# Shaping a Nanobody Against VapC

The nanobody in this study covered two neighboring patches on VapC, a tRNA(fMet)-specific endonuclease from Flavobacterium. One was a helical face with an exposed aromatic ring among charged side chains, and the other a short loop with its flanking helix ends. All structures and binding effects described here were computed, and none was measured.

Target sequence: MNGNSIVLDTNIILYLLNGDEQLSAILSGMELFVSVISEIELLGYNGIGEDDKLKIKFFLSECSIISLDNEVKELSIKIKQKFKVKTPDAIIASTAIFFNLPLITADKGFEKISDLDLMIYQV

Starting nanobody: QVQLQESGGGLVQAGGSLRLSCAVSGILVSKHYMYWYRQAPGKQRELVAIINPRGSTPYADSAKGRFTISRDNTKNTVYLQMDNLKPEDTAVYYCNAIKNGVEYWGQGTQVTVSS

Folding the sequences together gives this model.
């Protein structure tokens, strides 16, 4: 039933914006979810140009952006305590877990998070 | 292998209209993000319009309400309809795509708007 929805890691968004054809085909027709942390990482990049800001904002406007609410925050704390992961990764993983959605990423570091329904994209 | 070729530029009086075309080979315009950019003399190149595979068409603020991006999938061509042109729209207009991390640009077409 929910096989048409997926959470994107920050780098997956960058690959899509760089015209990755295989990734675009995999995600075709899917409802795309993105943590607000990925939005901050993308738009907060030091030296980002105005055109890149517009491209990123447009892409994000077509996604469901998930805020860091209390429930995702509490889960992120538990994930960081249980697994040795960076704070942004804990939040992204917790977002996927809380919404019961798969996460697509190229980062194998997410594999240690046992509660996570993970799709590793090989670049 | 990816080639983009713009056409349709020219001289037009303020308030007039032009339609630019971008003939594309090596990628399908229906499956890729396609972009129009422009560069006025002495200014940085700026994004004007996007069309994505889903058909959504966002615009830069300077183009909103006056410019329309579209595509013809059978001709593998992207268009930019420019209405109510102003002298500040004078620029070289470029078509752009990215395939697997590589950017491709056309050679550009000059649009000149006289007052």
């Amino acid at each position: 039933m929910n096989g048409n929805s997926i959470v994107l890691d920050t780098n997956i968004i960058l690959y899509l914006l760089n015209g990755d054809e295989q990734l675009s085909a995999i995600l075709s027709g899917m409802e795309l979810f993105v943590s607000v942390i990925s939005e901050i990482e993308l738009l907060g990049y030091n030296g980002i140009g105005e055109d890149d800001k517009l491209k990123i904002k447009f892409f994000l406007s077509e996604c469901s952006i998930i805020s860091l609410d209390n429930e995702v925050k509490e889960l992120s704390i538990k994930i960081k305590q249980k697994f040795k992961v960076k704070t942004p990764d804990a939040i992204i993983a917790s977002t996927a877990i809380f919404f019961n959605l798969p996460l697509i990423t190229a980062d194998k570091g997410f594999e240690k998070i046992s509660d996570l329904d993970l799709m590793i994209y090989q670049v | 292998q990816v080639q983009l070729q713009e056409s349709g530029g020219g001289l037009v009086q303020a308030g007039g209209s032009l339609r630019l075309s971008c003939a594309v080979s090596g990628i399908l315009v229906s499956k890729h993000y396609m972009y129009w950019y422009r560069q006025a003399p002495g200014k940085q190149r700026e994004l004007v319009a996007i069309i994505n595979p889903r058909g959504s068409t966002p615009y830069a603020d300077s183009a909103k309400g006056r410019f329309t991006i579209s595509r013809d999938n059978t001709k593998n061509t992207v268009y930019l309809q420019m209405d109510n042109l102003k002298p500040e729209d004078t620029a070289v207009y470029y078509c752009n795509a990215i395939k697997n991390g590589v950017e491709y640009w056309g050679q550009g077409t000059q649009v000149t708007v006289s007052s």

Residues are numbered sequentially along each chain, without an antibody numbering scheme. The target's helical face carried Asp51, Leu54, Lys55, Phe58 and Glu62, and met the nanobody's framework and first two binding loops, CDR1 and CDR2. The target's loop region, from Asn18 to Glu21, mainly met CDR3. Every mutation was made in the nanobody and compared with the baseline, the best design so far.

## Mutant 1

Arginine in place of Lys99 was paired with serine in place of Gly101, both in CDR3. The lysine had packed against the target's Glu21, and the glycine had shared a backbone hydrogen bond with its Asn18.

Predicted affinity went up, and this mutant became the baseline. Both contacts persisted. Arginine may have suited the acidic neighbor, or serine may have stiffened the loop, but their effects could not be separated.

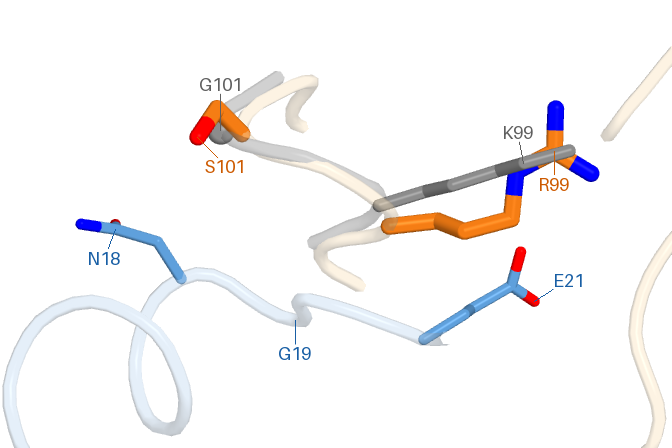
Arginine for Lys99 and serine for Gly101 near target Asn18, Gly19 and Glu21, with old side chains gray, new ones orange and target residues blue. These views use one predicted model apiece and draw its polar contacts as dashes; the text goes by what most predictions agree on, which may be fewer bonds.

## Mutant 2

Glutamine was put in place of Tyr35, a CDR1 residue that packed against the target's Lys55.

Modelled affinity sank far below the baseline, which was retained. Glutamine hydrogen-bonded to Lys55, and the nanobody gained contacts at target Leu17, Met30 and Leu32, but its Ile50 lost touch with target Phe58. The new bond apparently could not replace a broad ring lying against lysine's hydrocarbon stem.

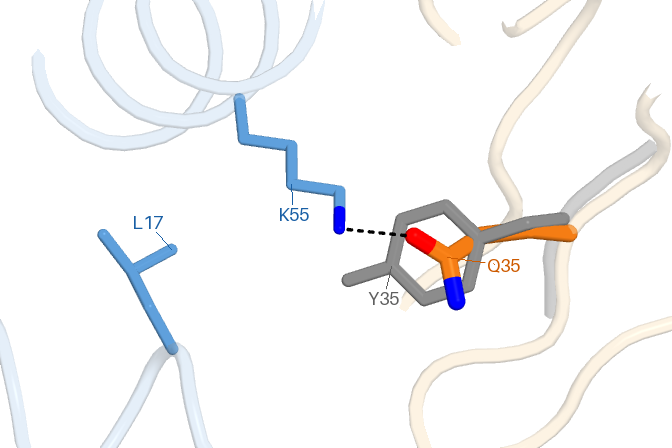
Glutamine for Tyr35, with target Leu17 and Lys55.

## Mutant 3

Arginine was introduced in place of Ser56 in CDR2. The serine had touched the target's Phe58 and hydrogen-bonded to its Glu62.

The mutation improved predicted affinity and joined the baseline. Arginine packed against both residues and formed a salt bridge with Glu62. A long, positive side chain probably suited a spot where an aromatic ring adjoined an acid.

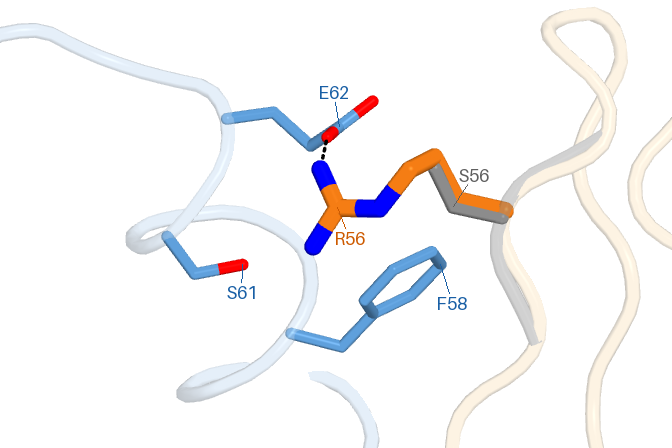
Arginine for Ser56, with target Phe58, Ser61 and Glu62.

## Mutant 4

Arginine was next tried in place of Asn52, which also packed on the target's Phe58 and hydrogen-bonded to Glu62 from CDR2.

This badly hurt predicted binding and was discarded. No reliable placement emerged for the arginine, so contacts offered no explanation. The site may have lacked room for so long a side chain.

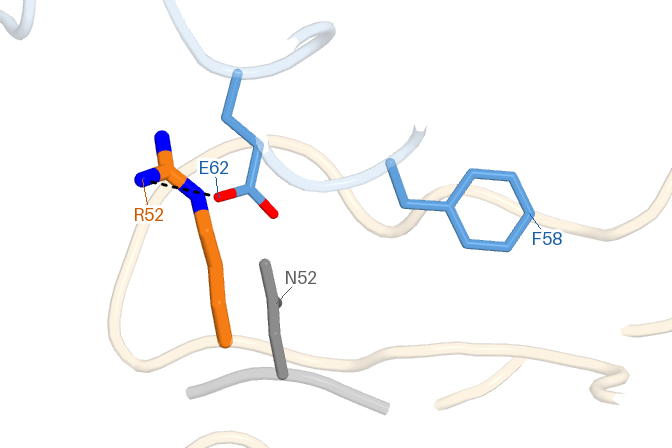
Arginine for Asn52, with target Phe58 and Glu62.

## Mutant 5

Lysine stood in place of Arg56, which had packed on the target's Phe58 and Glu62 and made a salt bridge to the latter.

The mutation appeared neutral for computed binding, and arginine stayed. Lysine kept only the Phe58 contact, suggesting that length and positive charge mattered more than that particular salt bridge.

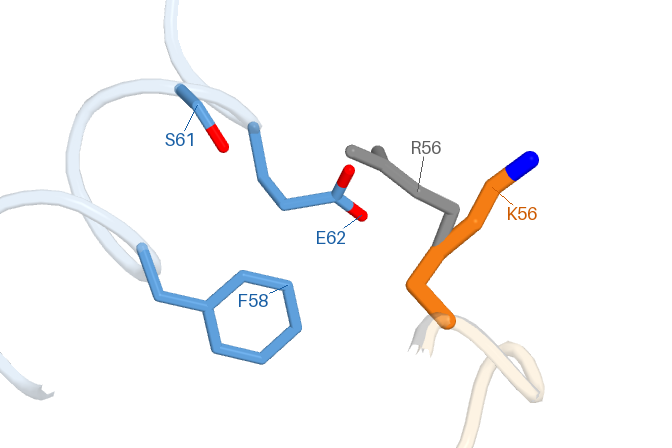
Lysine for Arg56, with target Phe58, Ser61 and Glu62.

## Mutant 6

Phenylalanine in place of Tyr33 accompanied glycine in place of Ser101. The CDR1 tyrosine had rested on the target's Phe58, while the serine's backbone bonded to its Asn18.

The model estimated diminished binding, so the baseline held. Both contacts survived, leaving the loss unexplained. The missing hydroxyl or a more flexible CDR3 could have been responsible.

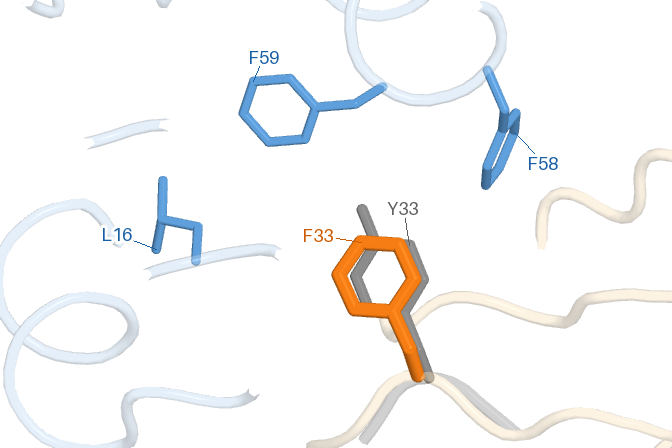
Phenylalanine for Tyr33, with target Leu16, Phe58 and Phe59.

## Mutant 7

Leucine in place of Tyr35 removed the ring that lay against the target's Lys55.

Predicted affinity fell steeply, and tyrosine was kept. Leucine only grazed the lysine. Hydrophobic character alone seemed insufficient without the ring's reach and flat surface.

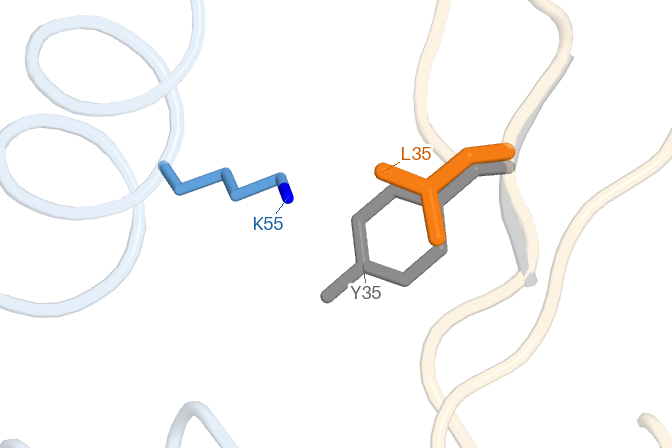
Leucine for Tyr35, with target Lys55.

## Mutant 8

Valine in place of Tyr35 set a short, branched side chain opposite the target's Lys55, the ring's packing partner.

Expected affinity dropped well below the unchanged baseline. The model could not place this mutant with confidence, although valine was plausibly too short to reach the lysine.

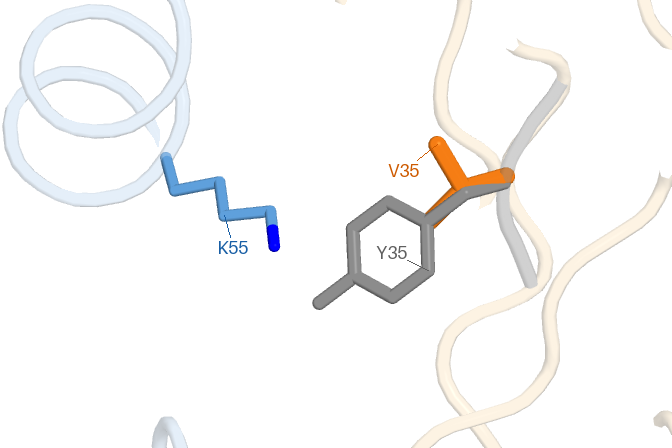
Valine for Tyr35, laid onto the earlier design's pose, with target Lys55.

## Mutant 9

Serine in place of Asn52 shortened a residue that touched the target's Phe58 and hydrogen-bonded to its Glu62.

This weakened predicted affinity and was not adopted. Serine still touched Phe58 but lost the hydrogen bond. The nanobody's Tyr33 gained a bond to Glu62, while its Arg54 lost a salt bridge there. Asparagine's length may have helped organize the polar groups around this glutamate.

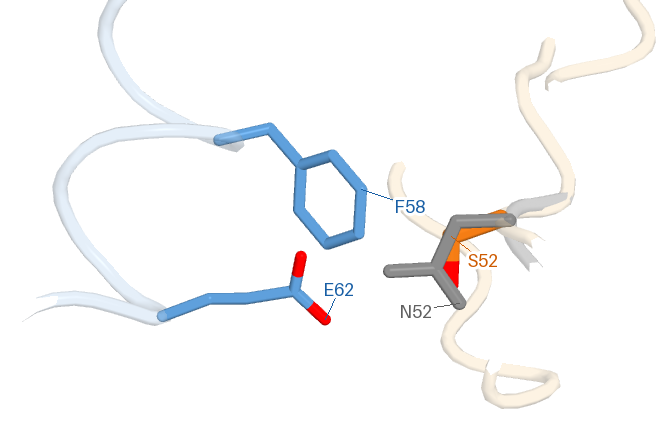
Serine for Asn52, with target Phe58 and Glu62.

## Mutant 10

Isoleucine in place of Tyr33 was combined with serine in place of Ile98, in CDR3. The original residues had packed against the target's Phe58 and Asn18, respectively.

The pair greatly harmed modelled binding and was dropped. No dependable pose was obtained. Packing may have suffered on both patches, but neither mutation could be blamed individually.

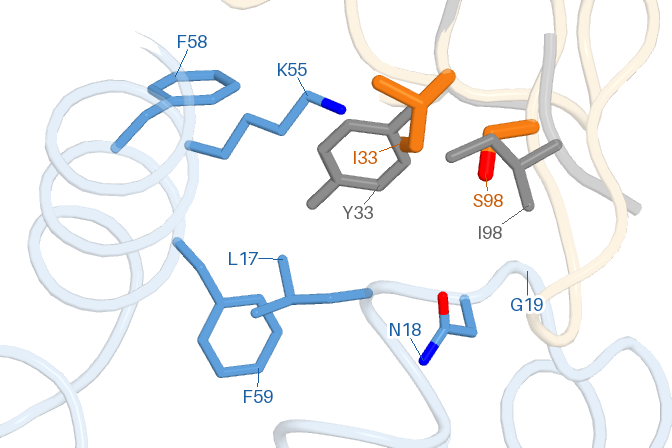
Isoleucine for Tyr33 and serine for Ile98, laid onto the earlier design's pose, with target residues including Asn18 and Phe58.

## Mutant 11

Valine was put in place of Asn100 in CDR3. The asparagine had shared a backbone hydrogen bond with the target's Gly19, packed on Glu21, and bonded to that glutamate's backbone and side chain.

The mutation appeared strongly unfavorable in the model, and asparagine remained. The new side chain's position was uncertain. A branched, nonpolar residue may have fitted poorly in this polar setting or distorted the loop.

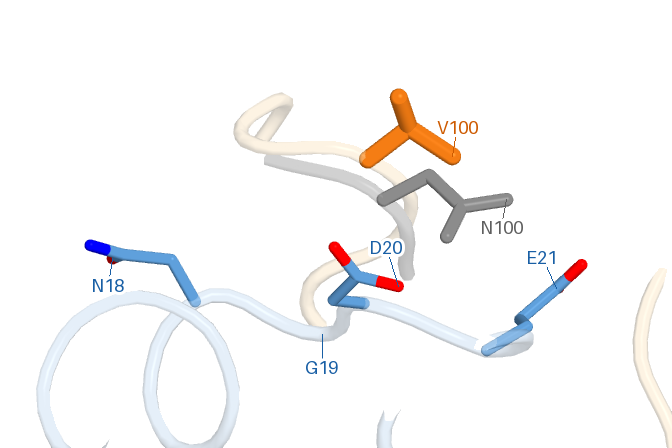
Valine for Asn100, with target Asn18, Gly19, Asp20 and Glu21.

## Mutant 12

This mutant carried asparagine in place of Arg56 and lysine in place of Arg99. The first arginine had packed on the target's Phe58 and formed a salt bridge with Glu62; the second had a salt bridge to its Glu21.

Binding was estimated to be much weaker, and both arginines stayed. Lys99 kept the salt bridge, whereas Asn56 retained packing but offered Glu62 only a hydrogen bond. The nanobody also lost Arg54's salt bridge to Glu62 and one bond from Asn100 to Glu21. Reduced charge near Glu62 was a plausible cause, though not an isolated one.

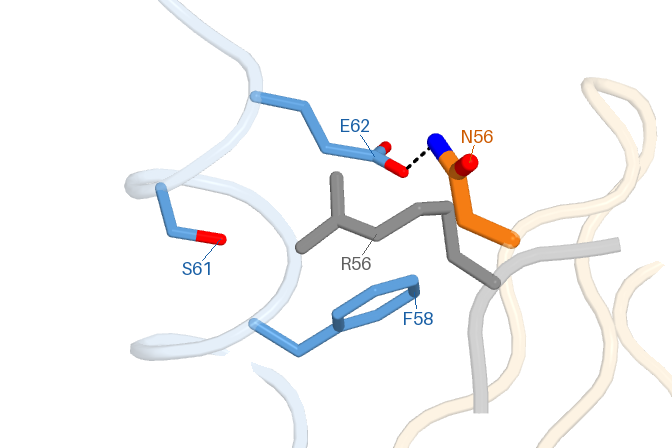
Asparagine for Arg56, with target Phe58, Ser61 and Glu62.

## Mutant 13

Alanine was introduced in place of the nanobody's Pro58, a CDR2 residue packed against the target's Phe58.

Predicted affinity rose, making this the new baseline. Alanine kept the same contact, so the gain had no obvious interfacial cause. Removing proline's ring may have let the backbone settle more comfortably.

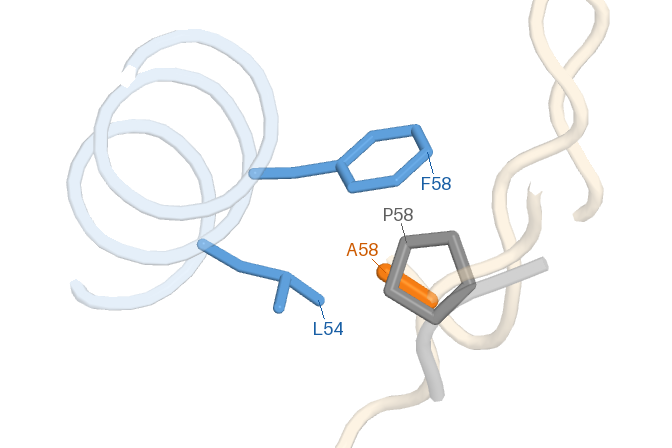
Alanine for Pro58, with target Leu54 and Phe58.

## Mutant 14

Leucine in place of Ile98 shifted the branch point of a side chain resting on the target's Asn18.

Computed affinity stayed about level with the baseline, which kept isoleucine. Leucine made the same contact, suggesting that exact shape mattered little here.

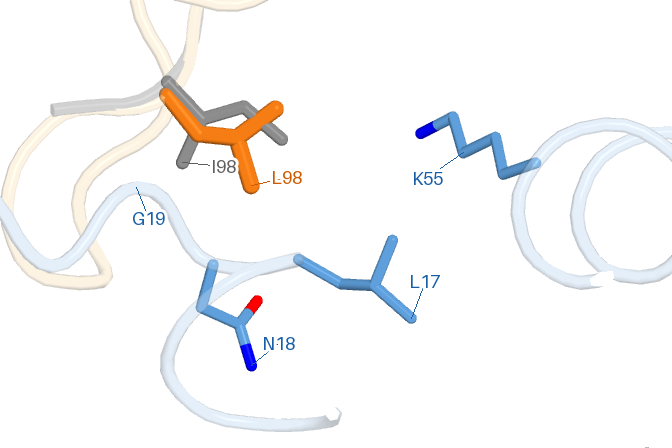
Leucine for Ile98, with target Leu17, Asn18, Gly19 and Lys55.

## Mutant 15

CDR2 received tryptophan in place of Ile50 and tyrosine in place of Asn52. The isoleucine had packed on the target's Leu54, Lys55 and Phe58, while the asparagine touched Phe58 and hydrogen-bonded to Glu62.

Together they sharply weakened predicted affinity and were set aside. Tryptophan lost contact with Lys55, and tyrosine touched Glu62 without bonding to it. The nanobody's Arg54 lost its salt bridge, and Asn100 no longer packed on target Glu21. Two large rings may have crowded the interface.

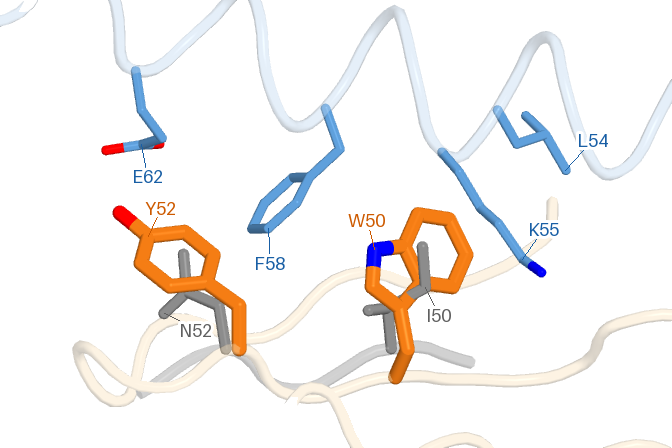
Tryptophan for Ile50 and tyrosine for Asn52, with target Leu54, Lys55, Phe58 and Glu62.

## Mutant 16

Proline in place of Tyr35 came with valine in place of Tyr59, in CDR2. Tyr35 had packed on the target's Lys55, whereas Tyr59 only brushed its Leu54.

The combination hurt predicted binding and was not kept. Proline made no consistent contact, and valine remained peripheral. The nanobody's Ile50 also lost packing on target Leu54, as did Asn100 on Glu21. Earlier single mutants pointed to position 35 as the likelier cause.

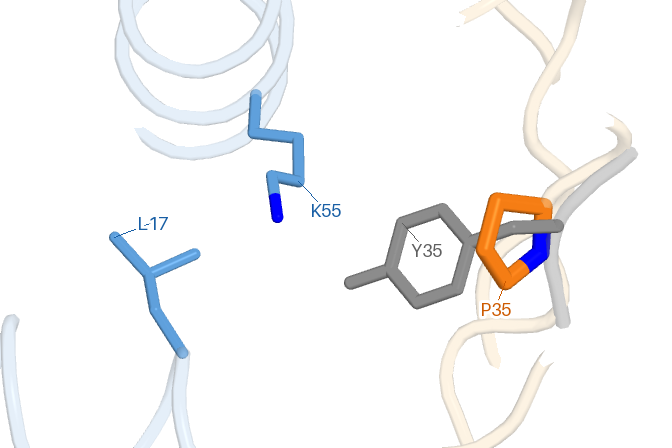
Proline for Tyr35, with target Leu17 and Lys55.

## Mutant 17

Serine in place of Tyr33 was paired with aspartate in place of Tyr59. The former tyrosine had packed on the target's Phe58, and the latter had skimmed its Leu54.

The pair appeared neutral in the model, so the baseline stood. Serine had no persistent contact, and aspartate only grazed Leu54. Neither ring seemed essential, although opposing effects could have cancelled.

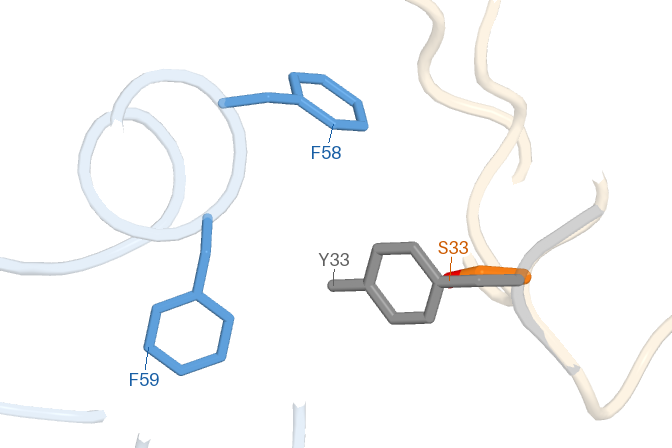
Serine for Tyr33, with target Phe58 and Phe59.

## Mutant 18

CDR3 received glutamine in place of Asn100 and asparagine in place of Ser101. The original residues had made backbone hydrogen bonds to the target's Gly19 and Asn18, respectively, and Asn100 had also engaged Glu21.

Estimated binding was essentially unchanged, as was the baseline. The Glu21 contacts from position 100 disappeared, but both bonds between backbones remained, suggesting that this pairing was the more important feature.

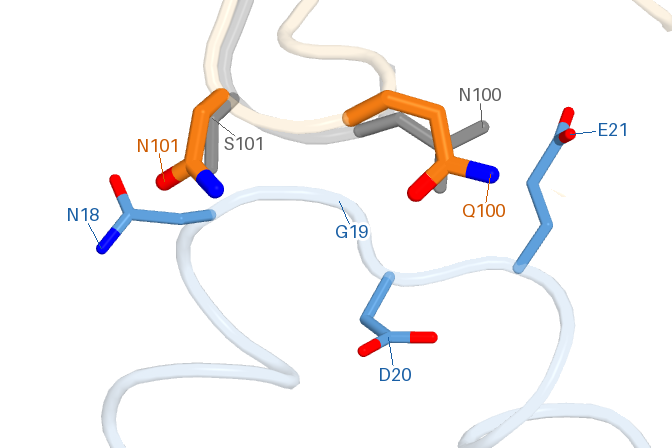
Glutamine for Asn100 and asparagine for Ser101, with target Asn18, Gly19, Asp20 and Glu21.

## Mutant 19

Tryptophan in place of Ile98 enlarged the side chain that packed against the target's Asn18.

Predicted affinity stayed about the same, and isoleucine was retained. Tryptophan also packed on Asn18 and gained no new partners. The site apparently accepted extra bulk without rewarding it.

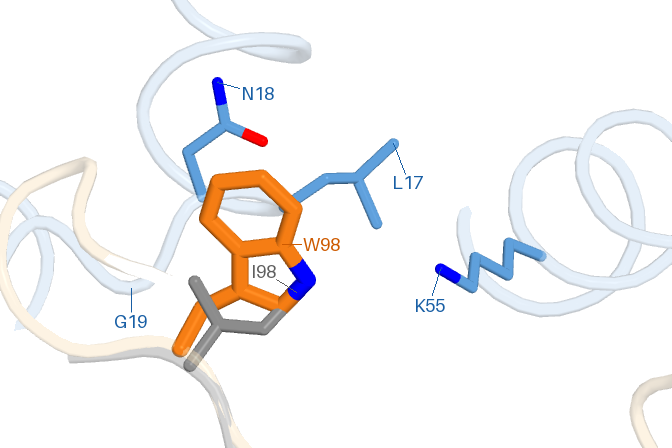
Tryptophan for Ile98, with target Leu17, Asn18, Gly19 and Lys55.

## What VapC asks of a binder

The best design was mutant 13, which combined Arg56, Ala58, Arg99 and Ser101. Its interface was modelled with confidence, and its predicted binding was far better than the starting nanobody's.

Final nanobody: QVQLQESGGGLVQAGGSLRLSCAVSGILVSKHYMYWYRQAPGKQRELVAIINPRGRTAYADSAKGRFTISRDNTKNTVYLQMDNLKPEDTAVYYCNAIRNSVEYWGQGTQVTVSS

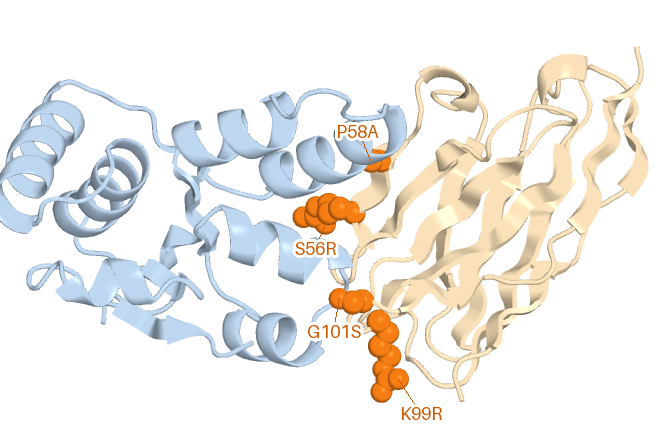
The final complex, with VapC pale blue, the nanobody pale orange and side chains that differ from the start as orange spheres.

On the helical face, the predictions favored tyrosine at nanobody position 35 against the target's Lys55. Around the target's Phe58 and Glu62, they favored a compact hydrogen-bonding asparagine at 52, a long positive residue at 56, and alanine over proline at 58. The nanobody's Ile50 supplied central packing and its Arg54 a further salt bridge. Framework residues Tyr37 and Leu47 also made contacts but were never varied.

At the target's loop, the predictions favored small or polar residues at nanobody positions 100 and 101 that preserved backbone pairing, with Arg99 beside the target's Glu21. Position 98 accepted several hydrophobic shapes. The changes they argued against were removing the ring at 35, shrinking or greatly enlarging 52, placing valine at 100 and, less certainly, giving up positive charge at 56.